Scientist: The target is a bacterial cupin type-2 domain-containing protein. Our antibody Fv sits against its loops, several of them acidic, and the neighboring strands.

Target: MKNVFTDIPDNLKDEQVQTLLQTDDFHVERIVSHGHCSPEGFWYDQEENEWVIVLKGSAGLRFGDQDGIFVLNPGDYLHIDRHRKHRVEWTDPGQNTIWLAVHYKDP

Starting Fv: VH: QVQLVQSGAEVKKPGASVKVSCKASGYDLRRSIIHWVRQAPGQGLEWMGYISLNGRNINYHQNFKDRVTMTRDTSISTAYMELSRLRSDDTAVYYCARTKASLSSFLNLDPWGQGTTVTVSS VL: DIVMSQSPSSLSASVGDRVTITCKSSQSLYNSNINDNYLAWYQQKPGKSPKLLIYWADSRESGVPDRFSGSGSGTDFTLTISSLQPEDFATYYCQQGKVGITFGQGTKLEIK

The two are predicted to dock like this:
Amino acid sequence: MKNVFTDIPDNLKDEQVQTLLQTDDFHVERIVSHGHCSPEGFWYDQEENEWVIVLKGSAGLRFGDQDGIFVLNPGDYLHIDRHRKHRVEWTDPGQNTIWLAVHYKDP
Amino acid sequence: QVQLVQSGAEVKKPGASVKVSCKASGYDLRRSIIHWVRQAPGQGLEWMGYISLNGRNINYHQNFKDRVTMTRDTSISTAYMELSRLRSDDTAVYYCARTKASLSSFLNLDPWGQGTTVTVSS
Amino acid sequence: DIVMSQSPSSLSASVGDRVTITCKSSQSLYNSNINDNYLAWYQQKPGKSPKLLIYWADSRESGVPDRFSGSGSGTDFTLTISSLQPEDFATYYCQQGKVGITFGQGTKLEIK
């Protein structure tokens, strides 16, 4: 049995991305952030669909096709269609933010 | 663990185009962003832009946006940089270098390809 | 573009010397949400590709000797080699990663 809240380095200079499960159809990642955000001018534009939940901490996401920042607190989740441009504007600078992301191909 | 291997040297005339390839190998290539950086003889490093190996993340530096095209073939983990309307001051070594797409910055350009010398002469 | 200015352009030093290379940016590289700076240092030996030494201004890349250290914040950054070795003959570049990528013009280190 493993736990998504354990085995996190004490000093995160860069966010940590760990694959938890990999199949032909989808993969699951744990992402740990601590104040990290998307570089200026960088927008995710992914080949796969993404379902993501924040389990600890907080984050602000921006979508290229709408105004404003979408804030995620623990338990908040959303679905991001493939090729929908998005970026992480901020993650909580005072604690770790733990994300669980599921990436999958179109049916 | 990741390696980048580039195509061989090219000699071109002014007005031609050149296409350099950069093949990535190793584990965990899914989040790779390939940056292109050139270095003219005796000069420093000049960033040209980037492309994701698995996605549509493309960004060109303003000085190159009218002449550069970056493409990739995800099935063979290969990025390409094509520079058109070549002139003599495009003579340089062209490098590819990798970062992982993440919430991190573009500070970890590692590894670098071995470089591809492009000579433009009349 | 954020302009990166290195000083000196070149220097000569003896094995065992402490050397310091400075880098100044035209804009602050600090981000208060991250509490860190978008700055990296690279070493390039003649005929070779650049090699990453330092990222986040002061974090040493794996396998880089501890005689290499980075410091600074905001617009002023320093790479220090505490005891110069013969293999440290190279050109050194700073790099910002806040808005695109810009490199400094390089500092050529020659060993006497």

Colleague: All structures and outcomes here come from computation, with nothing measured. Numbering is sequential along each chain. Binder residues carry VH or VL, and all others are the target's.

Scientist: The first trial puts leucine in place of VH Phe106, which rests against Pro39 and Phe42, and phenylalanine in place of VL Ile34, which meets Gly35 and His36. What happens?

Colleague: The pair is computed to be strongly unfavorable, and the Fv cannot be placed reliably. Lost aromatic packing or added crowding could be responsible.

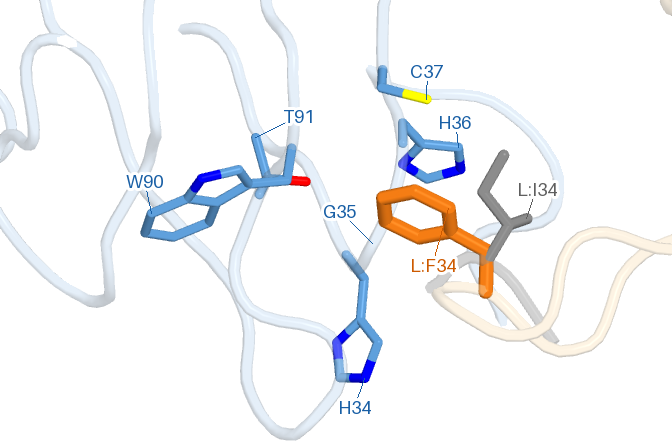
Phenylalanine (orange) in place of VL Ile34 (gray), overlaid on the parent pose near target Gly35 and His36 (blue). In every panel, a dashed line is a polar contact in that particular model; the text goes by what most predictions agree on, which may be fewer bonds.

Scientist: What about tyrosine in place of VH Phe106, with glycine in place of VH Arg31, which contacts Val17 and forms a salt bridge with Glu29?

Colleague: Binding is much less likely, by the model. The pose is uncertain, but glycine cannot keep that bridge, and tyrosine's hydroxyl may be costly to bury.

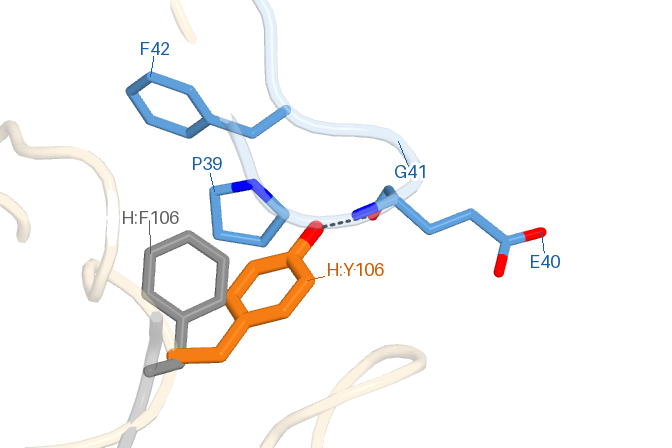
Tyrosine in place of VH Phe106, near target Pro39 and Phe42.

Scientist: And isoleucine in place of VH Arg31, with arginine in place of VL Lys98, which grazes Glu40?

Colleague: That is computed to be very unfavorable, with no dependable pose. The VL substitution preserves charge, so I suspect the missing partner for Glu29, though neither substitution is isolated.

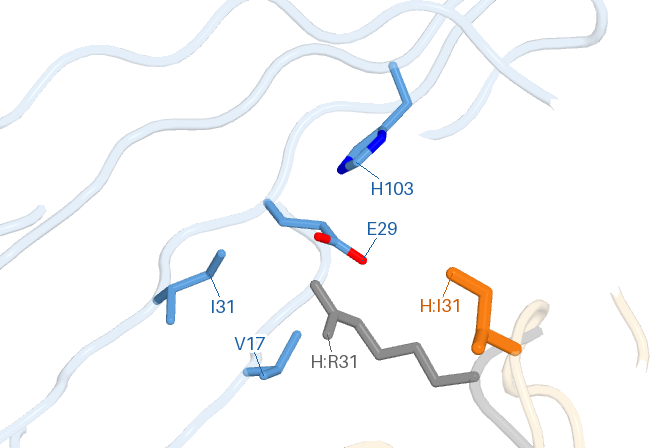
Isoleucine in place of VH Arg31, overlaid on the parent pose near target Val17 and Glu29.

Scientist: VH Asn57 contacts Phe42 and hydrogen-bonds to Trp43's backbone. Suppose histidine replaces it, with arginine in place of VH Ser102, which skims Glu15, Pro39 and Tyr44, and tyrosine in place of VL Asn33, which brushes Gly35 and Pro93?

Colleague: The model makes binding far less likely and leaves the contacts unresolved. All three side chains grow, so crowding is plausible.

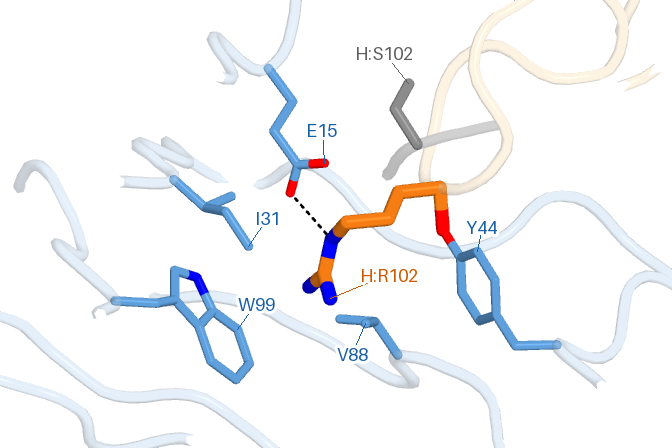
Arginine in place of VH Ser102, near target Glu15 and Tyr44.

Scientist: How about isoleucine in place of VH Phe106, beside Phe42, and serine in place of VL Ile34, beside His36?

Colleague: They are computed to be unfavorable. Without a trustworthy pose, I can only suggest that both give up nonpolar contact.

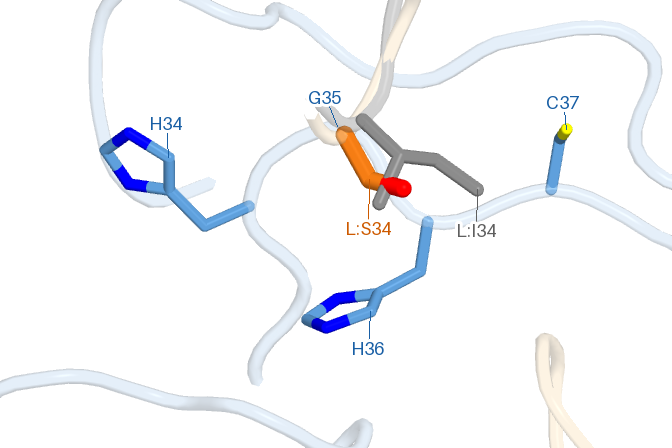
Serine in place of VL Ile34, near target Gly35 and His36.

Scientist: Next is asparagine in place of VH Ser104, which hydrogen-bonds to Asp14, plus glycine in place of VL Asn33 and isoleucine in place of VL Lys98, both marginal contacts.

Colleague: This variant is less likely to bind, by the model, and its placement is unclear. It may disturb the Asp14 bond or lose attraction to Glu40.

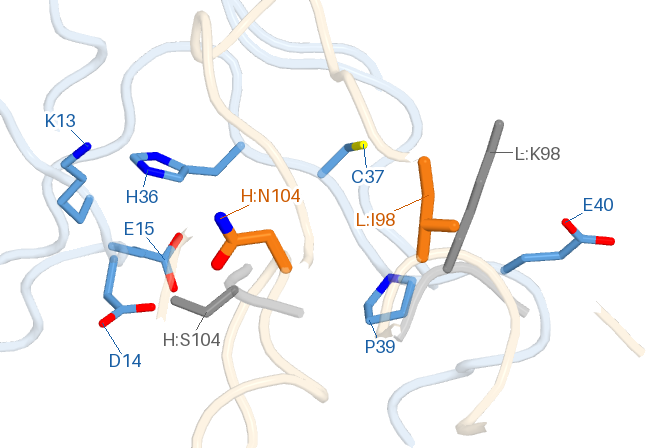
Asparagine in place of VH Ser104 and isoleucine in place of VL Lys98, with target Asp14 and Glu40.

Scientist: VH Arg56 lies against Asp45 and His83, bonding backbone to backbone with the former and hydrogen-bonding to the latter. What if tryptophan replaces it, with isoleucine in place of VH Ala101, which grazes Phe42?

Colleague: The computed effect is unfavorable, with no settled pose. A rigid indole may not reproduce arginine's flexible polar reach, or isoleucine may lack room.

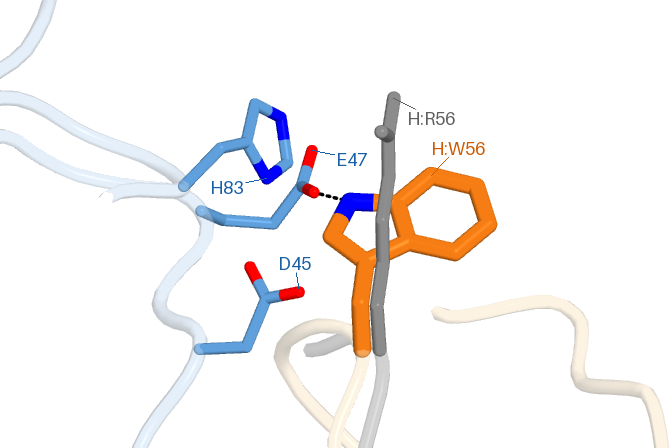
Tryptophan in place of VH Arg56, near target Asp45 and His83.

Scientist: VH Leu103 nestles among Glu15, His36, Cys37 and Tyr44, its backbone hydrogen-bonding to Glu15. What about phenylalanine there and in place of VL Asn33, near Gly35?

Colleague: Binding becomes much less likely in the model. No reliable contacts emerge, but leucine's niche may be too tight for a ring.

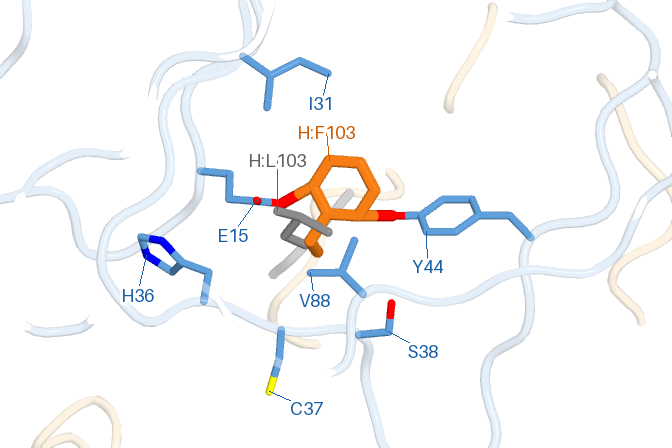
Phenylalanine in place of VH Leu103, near target His36, Cys37 and Tyr44.

Scientist: And lysine in place of VH Asn57 with isoleucine in place of VH Phe106, both contacts of Phe42?

Colleague: That is computed to be strongly unfavorable, with the pose in doubt. Changing both may leave Phe42 poorly covered.

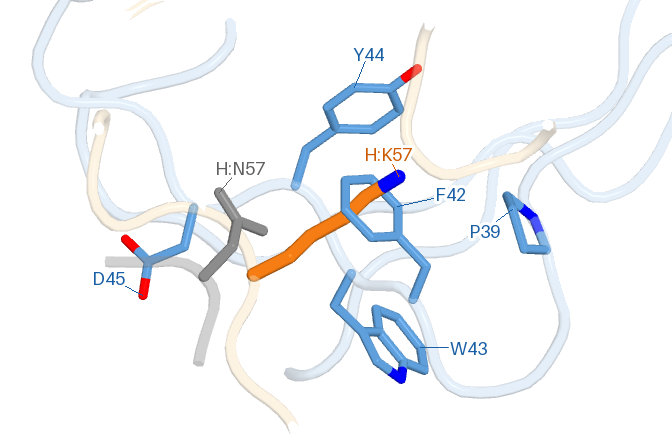
Lysine in place of VH Asn57, overlaid on the parent pose near target Phe42 and Trp43.

Scientist: What about lysine in place of VH Arg56 and leucine in place of VH Asn57, the partners of His83 and Trp43?

Colleague: The Fv is far less likely to bind, by the model, and has no clear placement. Keeping the charge is not enough for this pair, perhaps because leucine's side chain cannot hydrogen-bond and lysine lacks arginine's geometry.

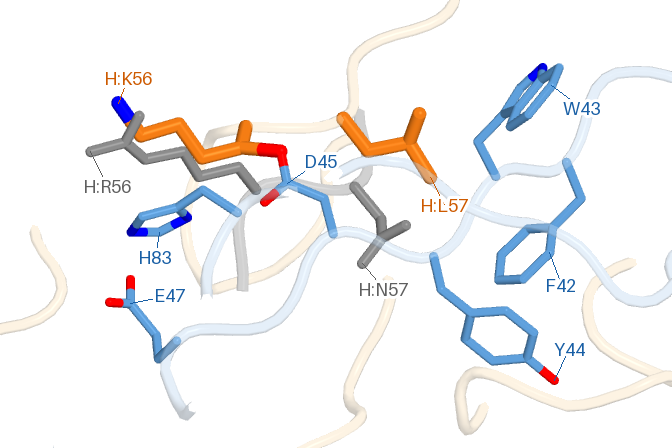
Lysine in place of VH Arg56 and leucine in place of VH Asn57, near target Trp43, Asp45 and His83.

Scientist: And glycine in place of VH Asn54, which brushes Glu47, with threonine in place of VH Ser104, Asp14's partner?

Colleague: These are computed to be favorable, and both enter the parent sequence. VH Gly54 still only brushes Glu47, while VH Thr104 trades the Asp14 bond for packing against Glu15 and His36. Glycine's backbone freedom or threonine's extra methyl could explain it.

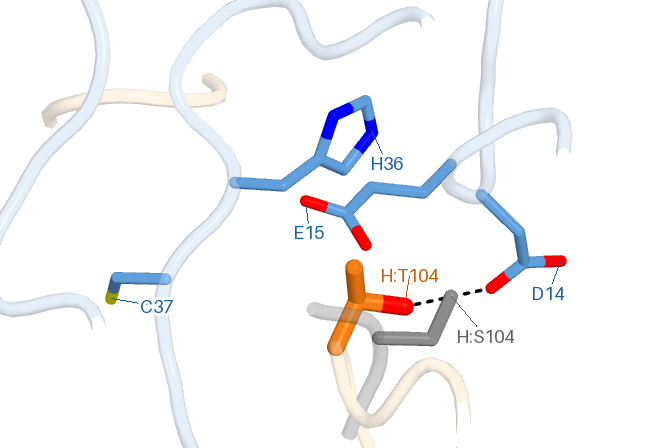
Threonine in place of VH Ser104, near target Asp14, Glu15 and His36.

Scientist: Next is asparagine in place of VH Asp28, close to Glu29, and phenylalanine in place of VL Gly100, which has no consistent contact.

Colleague: By the model, binding is more likely, so both carry forward. VH Asn28 grazes Thr19 and VL Phe100 lies against Gly41, although VH Ile33 and VH Tyr50 lose their packing with Phe42. The gain may come from relieving charge repulsion, laying a ring over glycine's exposed backbone, or both.

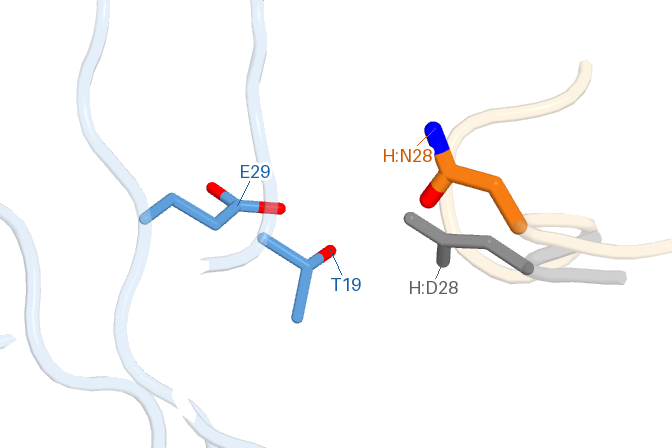
Asparagine in place of VH Asp28, near target Thr19 and Glu29.

Scientist: VH Ser102 now hydrogen-bonds to Glu15. What if glycine replaces it, with serine in place of VH Thr104, against Glu15 and His36, and arginine in place of VH Asn108, which skims Asp14?

Colleague: The set is computed to be favorable and joins the parent sequence. VH Arg108 forms a salt bridge with Asp14, VH Ser104 regains its bond there, and VH Gly102 lightly meets Pro39, Phe42 and Tyr44. VH Ile33 recovers Phe42, VH Leu103 shifts from Phe42 to His36, and VH Arg56 nears the like-charged Arg82. Stronger pairing with Asp14 is a plausible cause, but no substitution is tested alone.

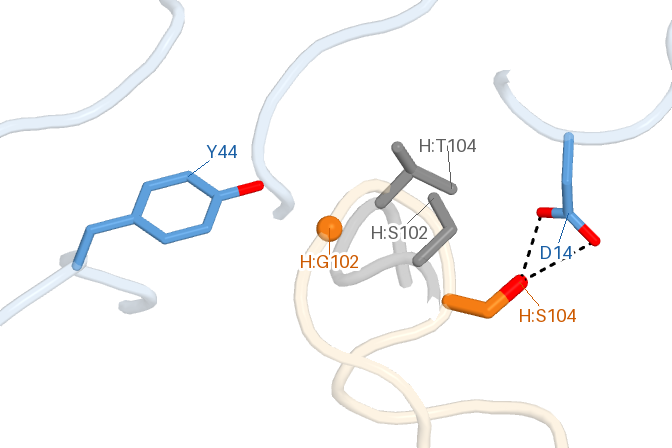
Serine in place of VH Thr104 and glycine in place of VH Ser102, with the old binder overlaid on the new pose near target Asp14 and Tyr44.

Scientist: How about tyrosine in place of that lightly touching VH Gly102, and valine in place of VH Leu103, against His36?

Colleague: The model finds them unfavorable. VH Tyr102 reaches Val17, but VH Val103 makes only glancing contacts. VH Ser104 swaps its Asp14 bond for His36 packing, and Phe42 gains VH Asn57 while losing VH Ser105. Valine may be too short, or tyrosine may displace the loop.

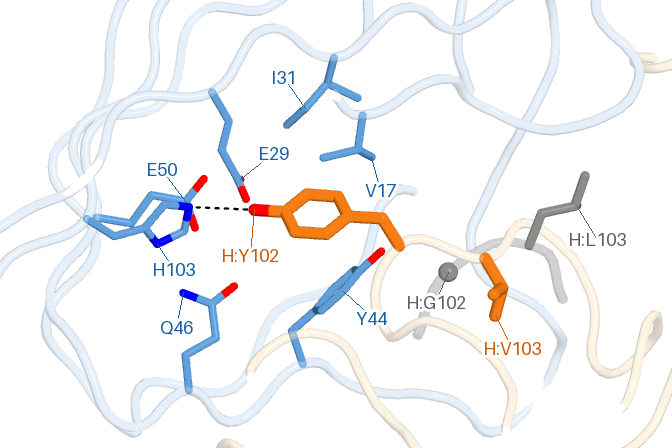
Tyrosine in place of VH Gly102 and valine in place of VH Leu103, near target Val17 and Tyr44.

Scientist: VH Arg30 hydrogen-bonds to Gln22 and rests on His27. Suppose serine replaces it, with glutamate in place of VL Asp36 and isoleucine in place of VL Asp58, both salt-bridged to Lys13?

Colleague: That is computed to be very unfavorable. VL Glu36 keeps its bridge, but VH Ser30 and VL Ile58 make no lasting contact, and VL Asn33 loses its packing with Gly35. Losing polar anchors on both chains probably explains it.

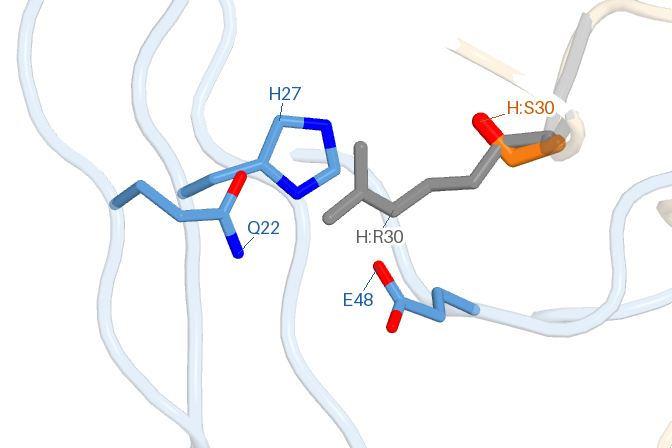
Serine in place of VH Arg30, near target Gln22, His27 and Glu48.

Scientist: And serine in place of VH Tyr50, which grazes Gly41 and Phe42, with asparagine in place of VH Ala101, which brushes Phe42 and Tyr44?

Colleague: Binding is much less likely, by the model. VH Asn101 presses against both rings, but VH Ser50 loses contact, and VL Asn33 and VL Ile34 no longer pack against Gly35. Burying an amide may be costly, or tyrosine may support the surrounding loops.

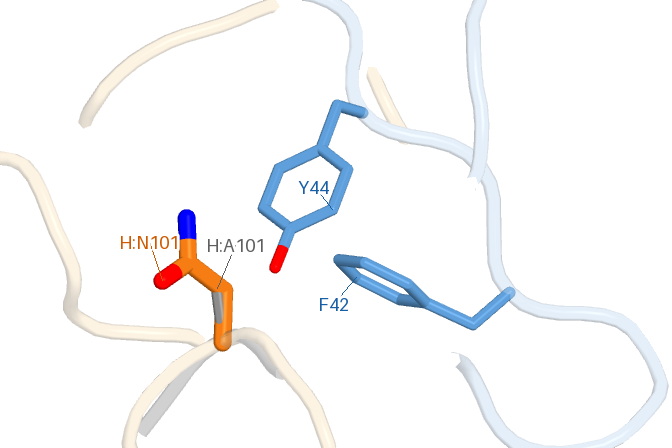
Asparagine in place of VH Ala101, near target Phe42 and Tyr44.

Scientist: Which design is best overall?

Colleague: The parent sequence carrying VH Asn28, VH Gly54, VH Gly102, VH Arg108 and VL Phe100. It is predicted to be far more likely to bind than the start, with moderate confidence in its interface.

Final Fv: VH: QVQLVQSGAEVKKPGASVKVSCKASGYNLRRSIIHWVRQAPGQGLEWMGYISLGGRNINYHQNFKDRVTMTRDTSISTAYMELSRLRSDDTAVYYCARTKAGLSSFLRLDPWGQGTTVTVSS VL: DIVMSQSPSSLSASVGDRVTITCKSSQSLYNSNINDNYLAWYQQKPGKSPKLLIYWADSRESGVPDRFSGSGSGTDFTLTISSLQPEDFATYYCQQGKVFITFGQGTKLEIK

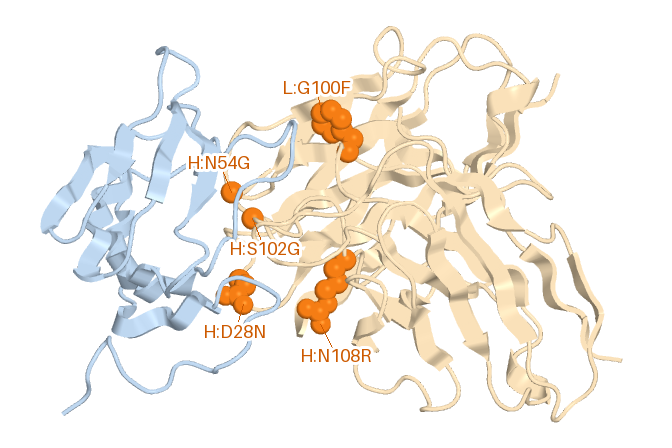
The final complex, with the target pale blue, the binder pale orange and side chains that differ from the start as orange spheres.

Scientist: So what does this target want?

Colleague: The predictions favor complementary charges: VH Arg31 for Glu29, VH Arg72 for Glu47, VH Arg108 for Asp14, and VL Asp36 and VL Asp58 for Lys13. They retain hydrogen bonds from VH Arg30, VH Arg56, VH Asn57 and VH Ser104. Aromatic VH Phe106 and VL Phe100 cover the loop around Gly41, while aliphatic VH Leu103 and VL Ile34 meet His36.

Because substitutions come in groups, single-position lessons remain inferences. Still, the predictions favor keeping VH positions 54, 101 and 102 small, and avoiding an acid beside Glu29, a resized VH Leu103 or the loss of established polar partners.